Design review of a minibinder against a Paraburkholderia tautomerase family protein

The starting design was an 82-residue minibinder that lay against its target, a tautomerase family protein from Paraburkholderia, mainly through one strand and one helix. All structures and binding outcomes here were computed, and none was tested experimentally.

Target sequence: MPIVTIQVTREGSKPGNDSVTADEKAKLIEGVSQLLLDVLNKPLDATFVVIQEVEKENWGWGGLPVDAYRKQRALKPD

Starting design: SIRLRADADQRRIIRVEIYDADTGVTLTILVQADGEVSITITSPKPLSAEERRKYKEVLIRLAELVFDALGITFADRTIVLQ

This is the structural model for those sequences.
């Protein structure tokens, strides 16, 4: 029984849209379930997929919210 | 060695974990904030060469799926898993 967790930062691909689209989610769910069937012979009805959209402020890296840490790393010499 | 890197304009951070409850194996792909991709296989028991090959194939196909579905492009696509 595969249990699939997909975590992605909430960032839109279109103006005024700050989220992962329904089409993107459907592609991920169908695609990961099918590849597990094709390669590992995992039945579709035994595969579970959860997609978690994570606000950037809720994503930590280096002890900071991710965008703050990206800025800090970009300012690092060498 | 592996050099898999998303393009500079990519801002999404993505973590995919596949837990295989039948074997206890965990497969993880992380697309980091700087575009670097980390790929791991964690197993409670040693994997045979064939098992490792199949899990590597899953990880490669998973990476392709994630990147295509979310519109991620790569500057470097050489993947070597050990």
């Amino acid at each position: 029984m595969p249990i699939v967790t997909i975590q992605v930062t909430r960032e839109g691909s279109k103006p005024g849209n700050d989220s992962v689209t329904a089409d993107e989610k459907a592609k991920l769910i169908e695609g990961v379930s099918q590849l597990l069937l094709d390669v590992l012979n995992k039945p579709l009805d035994a595969t579970f997929v959860v997609i978690q959209e994570v606000e950037k402020e809720n994503w930590g890296w280096g002890g900071l919210p991710v965008d703050a840490y990206r800025k800090q790393r970009a300012l690092k010499p060498d | 060695s592996i050099r898999l890197r998303a393009d500079a304009d990519q801002r999404r951070i993505i973590r995919v974990e596949i837990y295989d409850a039948d074997t206890g194996v965990t497969l993880t792909i992380l697309v980091q904030a700087d575009g670097e991709v980390s790929i791991t296989i964690t197993s409670p028991k040693p994997l045979s060469a064939e098992e490792r090959r199949k899990y590597k194939e899953v990880l490669i196909r998973l990476a392709e799926l994630v990147f295509d579905a979310l519109g991620i492009t790569f500057a470097d696509r050489t993947i070597v898993l050990q």

The binder's second strand paired with the target's first, with binder I13, R15, E17, Y19 and the adjoining A21 forming backbone hydrogen bonds to target T9, Q7, T5, I3 and M1. Between them, binder I14, V16 and I18 rested on target V8, I6 and V4. The binder's first helix covered a largely hydrophobic target helix, including L28, V32, L35, V39 and L40. At one end of the paired strands, binder D20 and D22 formed salt bridges with target K42. At the other, binder loops met target E11, E24, W61, R70 and R73. Each variant was compared with the baseline, meaning the best design up to that point.

E17->L, in the middle of the binder's pairing strand, left predicted binding about the same. Leucine kept the backbone hydrogen bonding to target T5 and found no packing of its own, which suggests that this position contributed mostly through its main chain. The mutation was not kept.

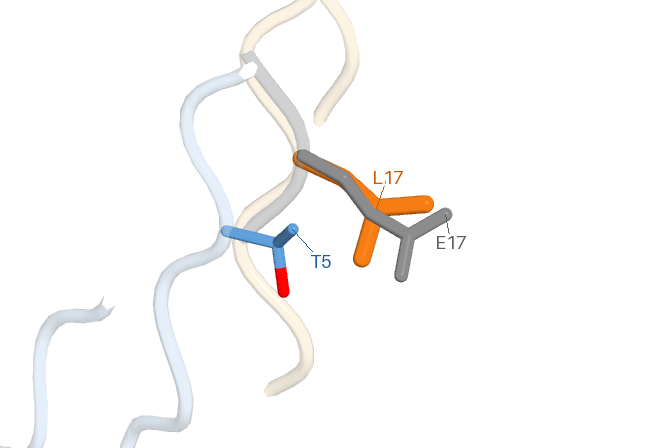
E17->L beside target T5, with the old side chain in gray, the new one in orange and the target in blue. These views use one predicted model apiece and draw its polar contacts as dashes; the text goes by what most predictions agree on, which may be fewer bonds.

With E17->M/Y19->W, both on that strand, computed binding also held level. The backbone bonds to target T5 and I3 survived, and the larger tryptophan ring now lay against I3. That added hydrophobic contact brought no evident benefit to the pair, and the starting design remained the baseline.

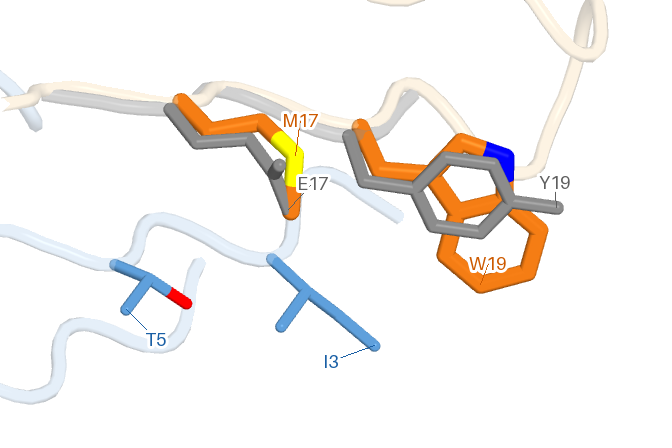
E17->M/Y19->W with target I3 and T5.

R12->H/L70->K, in the loop before the pairing strand and in the first helix, was predicted to bind about as well as the baseline. Histidine gave up arginine's salt bridge to target E24 but hydrogen bonded to the target backbone at T9 and S13 as well as E11. Lysine lost leucine's packing against target E24 and L28. Gains and losses may have cancelled, and neither mutation was retained.

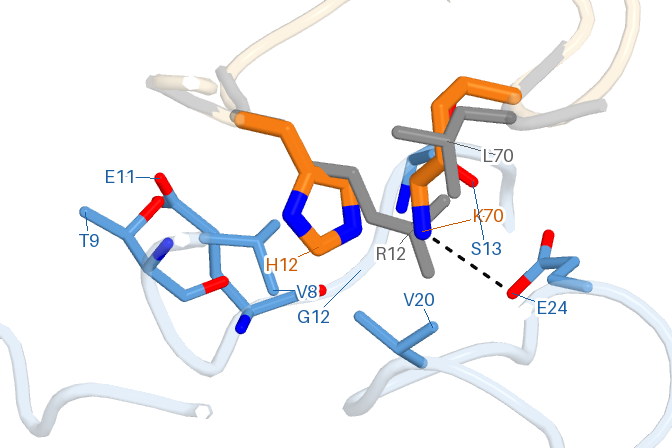
R12->H/L70->K among target residues including T9, E11, S13 and E24.

Q32->E, on the binder's third strand, made no appreciable difference to predicted binding and was set aside. Glutamine had only grazed target W61, and glutamate made no lasting contact, so the new charge apparently found no partner.

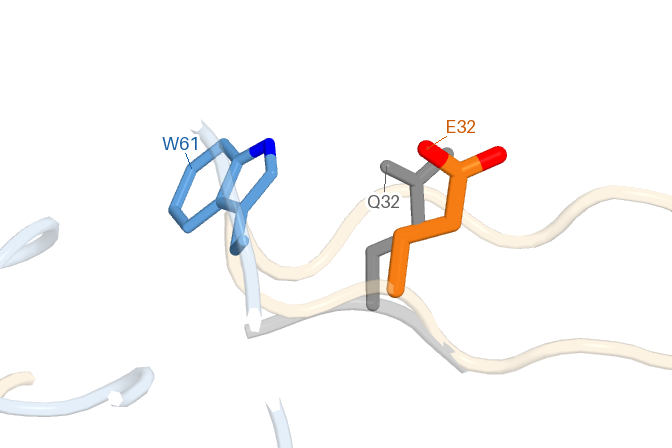
Q32->E near target W61.

Computed binding was essentially unchanged by D22->E, in the loop after the pairing strand. The longer acid lost the hydrogen bond to the backbone of target M1 but preserved the salt bridge to target K42. Charge may have mattered more than length here, and the baseline kept its aspartate.

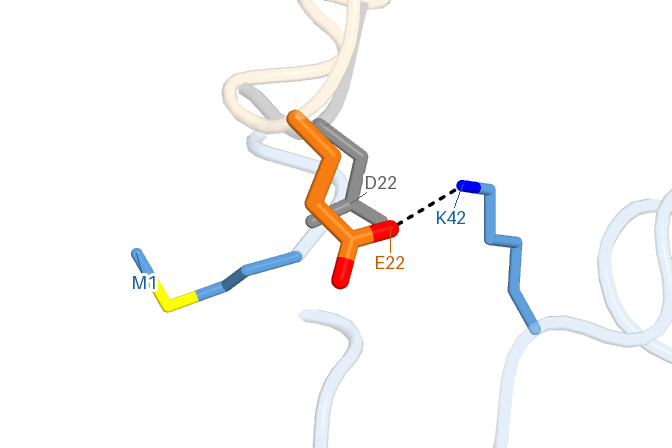
D22->E with target M1 and K42.

K54->A/A69->V, toward opposite ends of the binder's first helix, was expected to be neither a stronger nor a weaker binder. Alanine surrendered most of lysine's contact with target L40, while valine added target E24 to the existing contacts with K27 and L28. The helix seemed to tolerate this exchange of bulk, which was not carried forward.

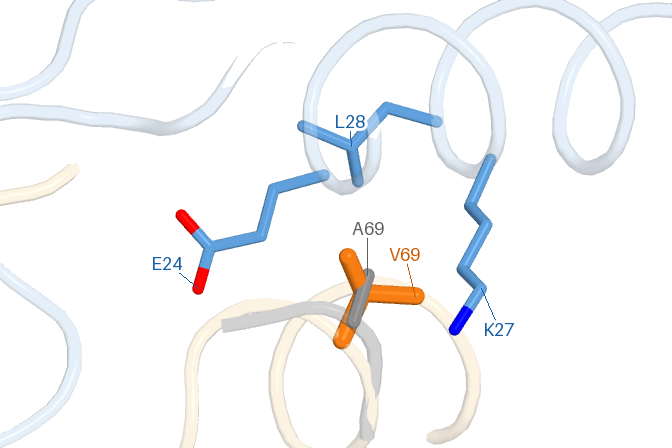
A69->V against target E24, K27 and L28.

I13->E/I18->A, both on the pairing strand, left predicted binding where it was. Glutamate preserved isoleucine's contacts with target T9, W59 and V66 and added a salt bridge to target R70. Alanine still touched target V4 but no longer reached L36. A favorable charge pair may have offset poorer hydrophobic packing, though this variant could not separate the two. The baseline did not change.

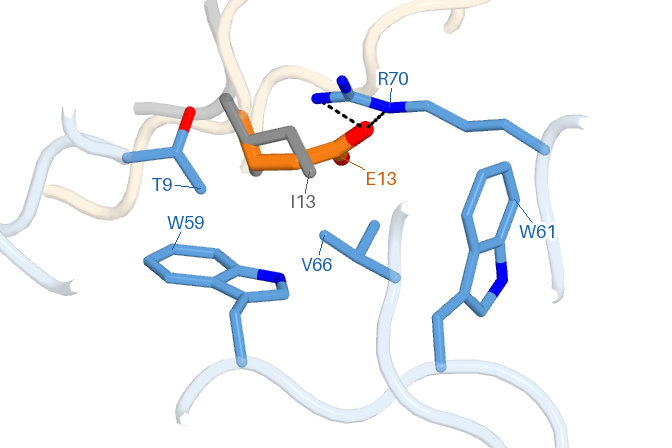
I13->E with target T9, W59, W61, V66 and R70.

With R11->K/Q32->H, in the loop before the pairing strand and on the third strand, computed binding went up. Binder R11 had sat close to the positive charges of target K56 and R70. Lysine, though also positive, avoided that close approach and kept the hydrogen bond from its backbone to R70. Histidine made no consistent target contact, where glutamine had brushed W61. Reduced repulsion is a plausible explanation, but neither mutation was tested alone. Both entered the new baseline.

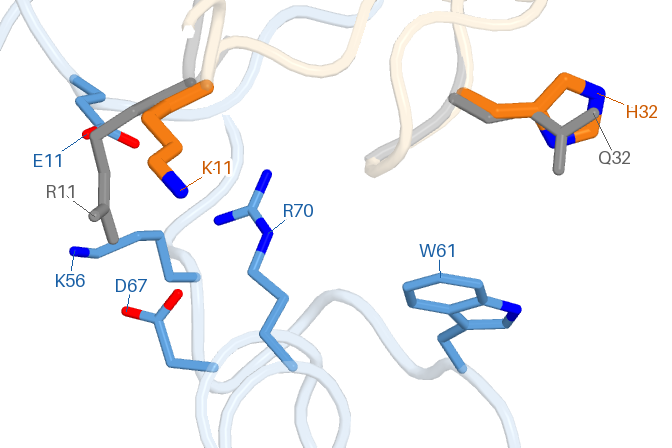
R11->K/Q32->H with target residues including K56, W61 and R70.

R12->I/K54->R, in the same loop and the first helix, was predicted to bind much like this new baseline. Isoleucine stayed against target E11, G12 and S13 but lost the hydrogen bond to E11 and the salt bridge to E24. Arginine at binder position 54 exchanged packing against target L40 for a hydrogen bond to the backbone of target V39. Neither mutation was adopted.

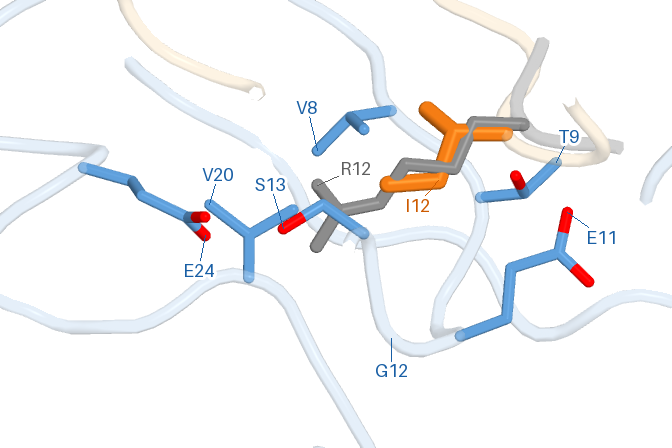
R12->I beside target residues including E11, G12, S13 and E24.

A69->V on its own produced no clear shift in computed binding and was dropped. The larger helix side chain again reached target E24 in addition to K27 and L28, but binder R12 and L70 lost their contacts with E24. Valine appeared to redistribute contact around that residue without improving the fit.

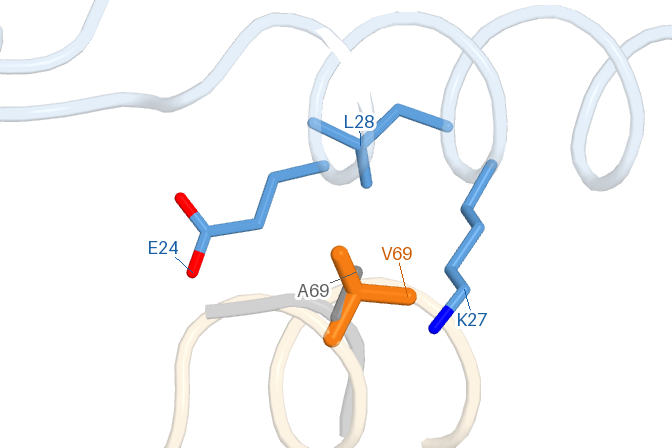
A69->V with target E24, K27 and L28.

I14->V/L70->R, on the pairing strand and the first helix, was predicted to bind worse. Valine, one carbon smaller, only skimmed target V8, where isoleucine had been seated. Arginine lost leucine's contact with target E24 and formed no salt bridge in its place, while binder A69 came away from target K27. Looser packing probably explains the decline, but either mutation could have been responsible, and both were rejected.

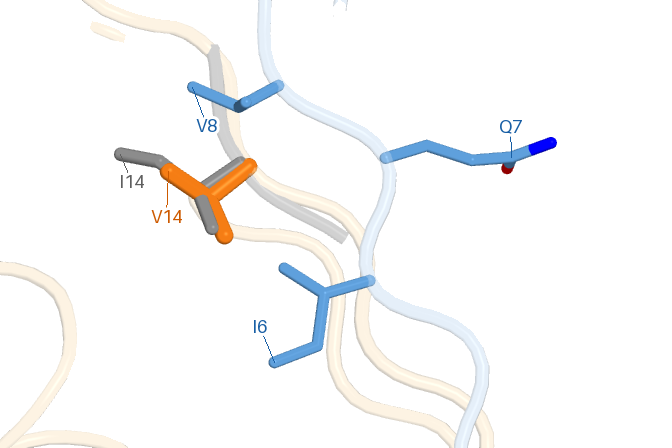
I14->V next to target I6, Q7 and V8.

Predicted binding was weaker with the loop mutation K11->Y, so lysine stayed. The hydrogen bond from this residue's backbone to target R70 disappeared, and tyrosine made only glancing contact there. The bulky ring may have suited the loop poorly. However, the backbone of binder A33 gained a bond to R70, so the contacts do not fully explain the result.

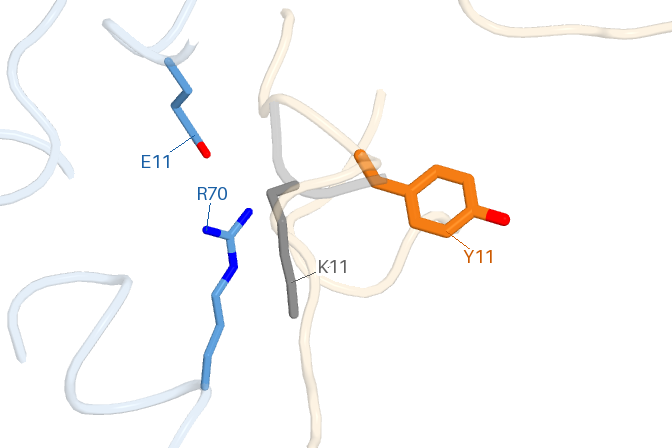
K11->Y near target E11 and R70.

V58->R, in the binder's first helix, left computed binding about level and was not kept. Arginine held on to target V39 and L40, presumably through the nonpolar part of its side chain, but lost L35. Binder Y55, E57 and R61 lost target contacts while L65, V66 and L70 gained some, as though the helix had settled differently to accommodate it.

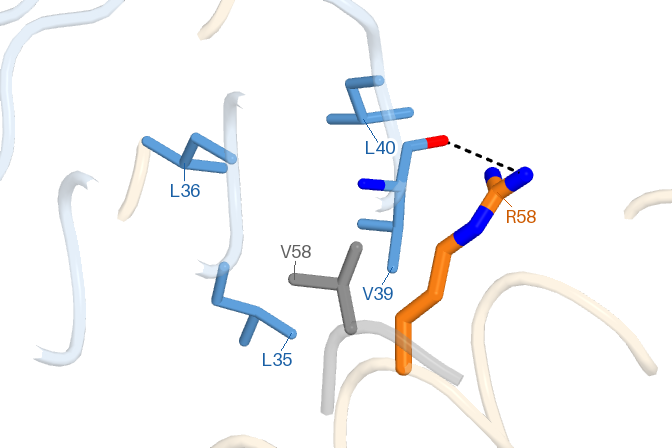
V58->R against target L35, L36, V39 and L40.

The loop variant R12->V was expected to bind about as strongly as the baseline, which stayed in place. Like isoleucine, valine lay along target E11, G12 and S13 without arginine's hydrogen bond or its salt bridge to target E24. Binder I14 and I18 also picked up contacts with target I6 and V32. This single mutation suggested that the salt bridge was dispensable.

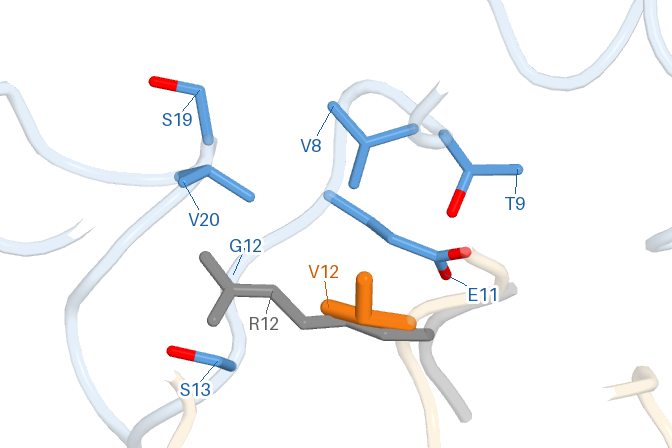
R12->V among target residues including V8, E11, G12 and S13.

I13->L, at the start of the pairing strand, did not noticeably move predicted binding. Leucine reproduced the hydrogen bonds to target T9 and the packing against T9, W59 and V66. The site seemed indifferent to where the hydrophobic side chain branched, and the mutation was not retained.

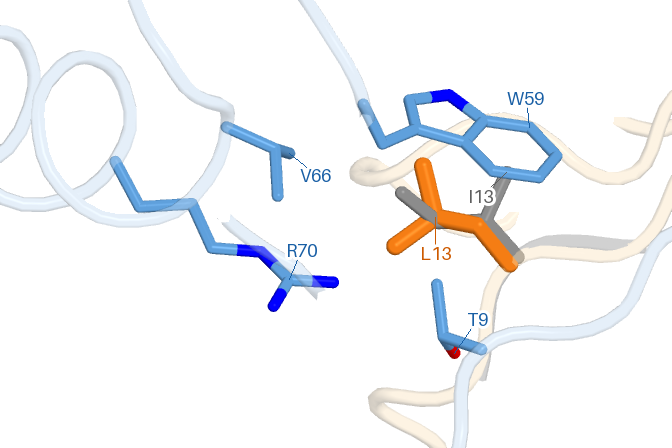
I13->L with target T9, W59, V66 and R70.

Computed binding went down with V16->Q, in the middle of the pairing strand. Valine had sat against target I6, whereas glutamine made only marginal contact with T5 and I6. Binder R12 also lost its salt bridge to target E24, though that loss had been tolerated before. The likelier cause was placing a flexible polar amide where a compact, strand-favoring hydrophobic residue had fitted. Valine stayed.

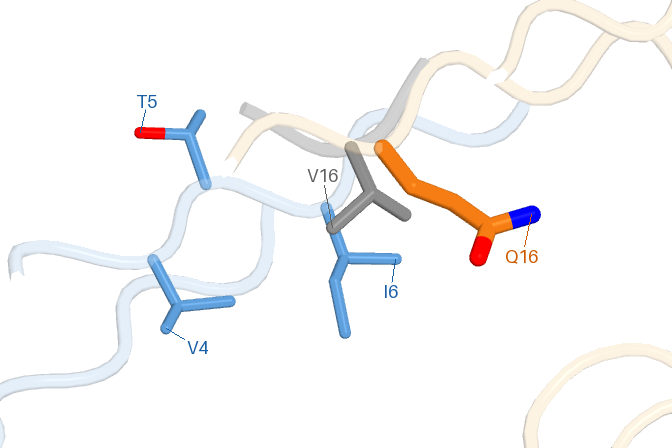
V16->Q beside target V4, T5 and I6.

Y19->V, farther along that strand, gave about the same predicted binding and was not adopted. The backbone pairing with target I3 persisted, as it had with tryptophan, so an aromatic ring appeared unnecessary here.

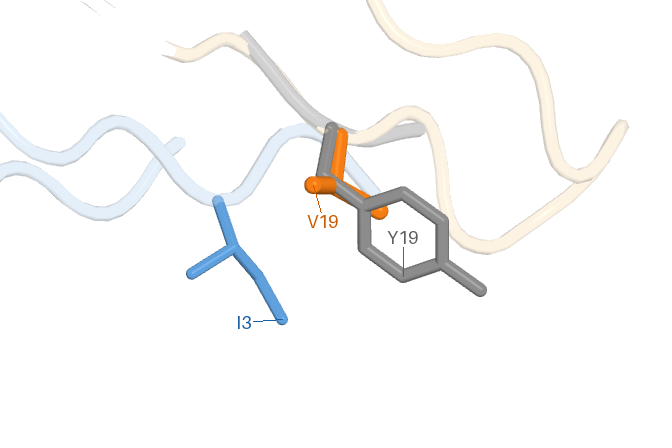
Y19->V next to target I3.

I13->E, this time alone, was predicted to bind better and became the baseline. Glutamate kept the strand's hydrogen bonds to target T9 and the packing against T9, W59 and V66. It added a salt bridge to target R70 and a hydrogen bond from its backbone to target E11. Nearby, binder R15 gained contacts with target Q7 and W59, while binder K11 lost its bond to R70 and binder R12 its salt bridge to target E24. Pairing with R70 without sacrificing packing probably explains why glutamate helped where leucine had not. The earlier neutral result for I13->E/I18->A hints that I18->A carried a cost, although the baseline then was different.

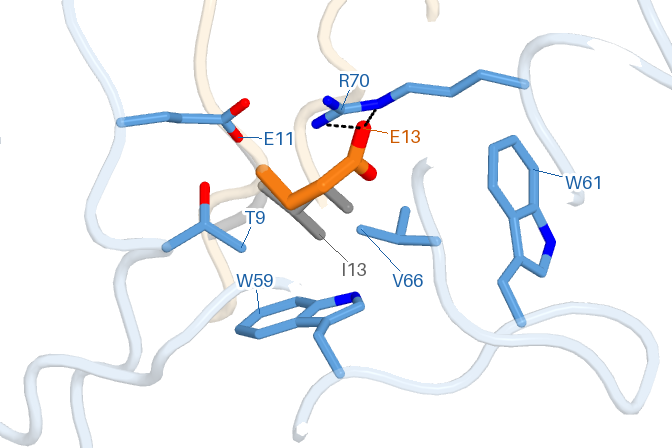
I13->E with target T9, E11, W59, W61, V66 and R70.

The best design overall therefore carried R11->K/I13->E/Q32->H. It was expected to be a stronger binder than the starting design, and its interface was modelled with confidence. In that complex, binder H32 rested against target W61, and binder D34 and E36 both formed salt bridges with target R73.

Final design: SIRLRADADQKREIRVEIYDADTGVTLTILVHADGEVSITITSPKPLSAEERRKYKEVLIRLAELVFDALGITFADRTIVLQ

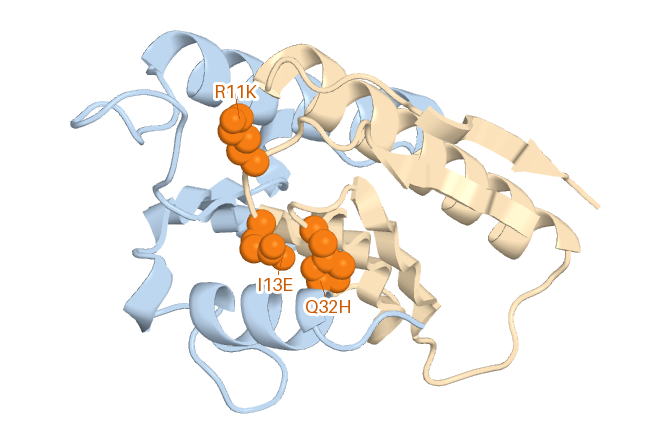
The whole final complex, with the target in pale blue, the binder in pale orange and the side chains that differ from the start as orange spheres.

For this target, the predictions favored a binder strand paired with target residues M1 to T9, with hydrophobic side chains at binder positions 14, 16 and 18 facing target V8, I6 and V4. The evidence was clearest for valine at 16, since the isoleucines at 14 and 18 were changed only in pairs. Alongside the strand, binder V58, L65 and A69 covered the target helix, and acids at binder positions 20 and 22 met target K42. Near target R70, the predictions favored glutamate at binder position 13, together with lysine at 11 and histidine at 32, a pair whose separate contributions remained unresolved.

Binder positions 12, 17 and 19 accepted quite different side chains, and extra bulk at 19 or 69 brought no predicted gain. The changes to avoid, according to the predictions, were a polar glutamine at 16, tyrosine at 11, and a smaller side chain at 14 combined with arginine at 70.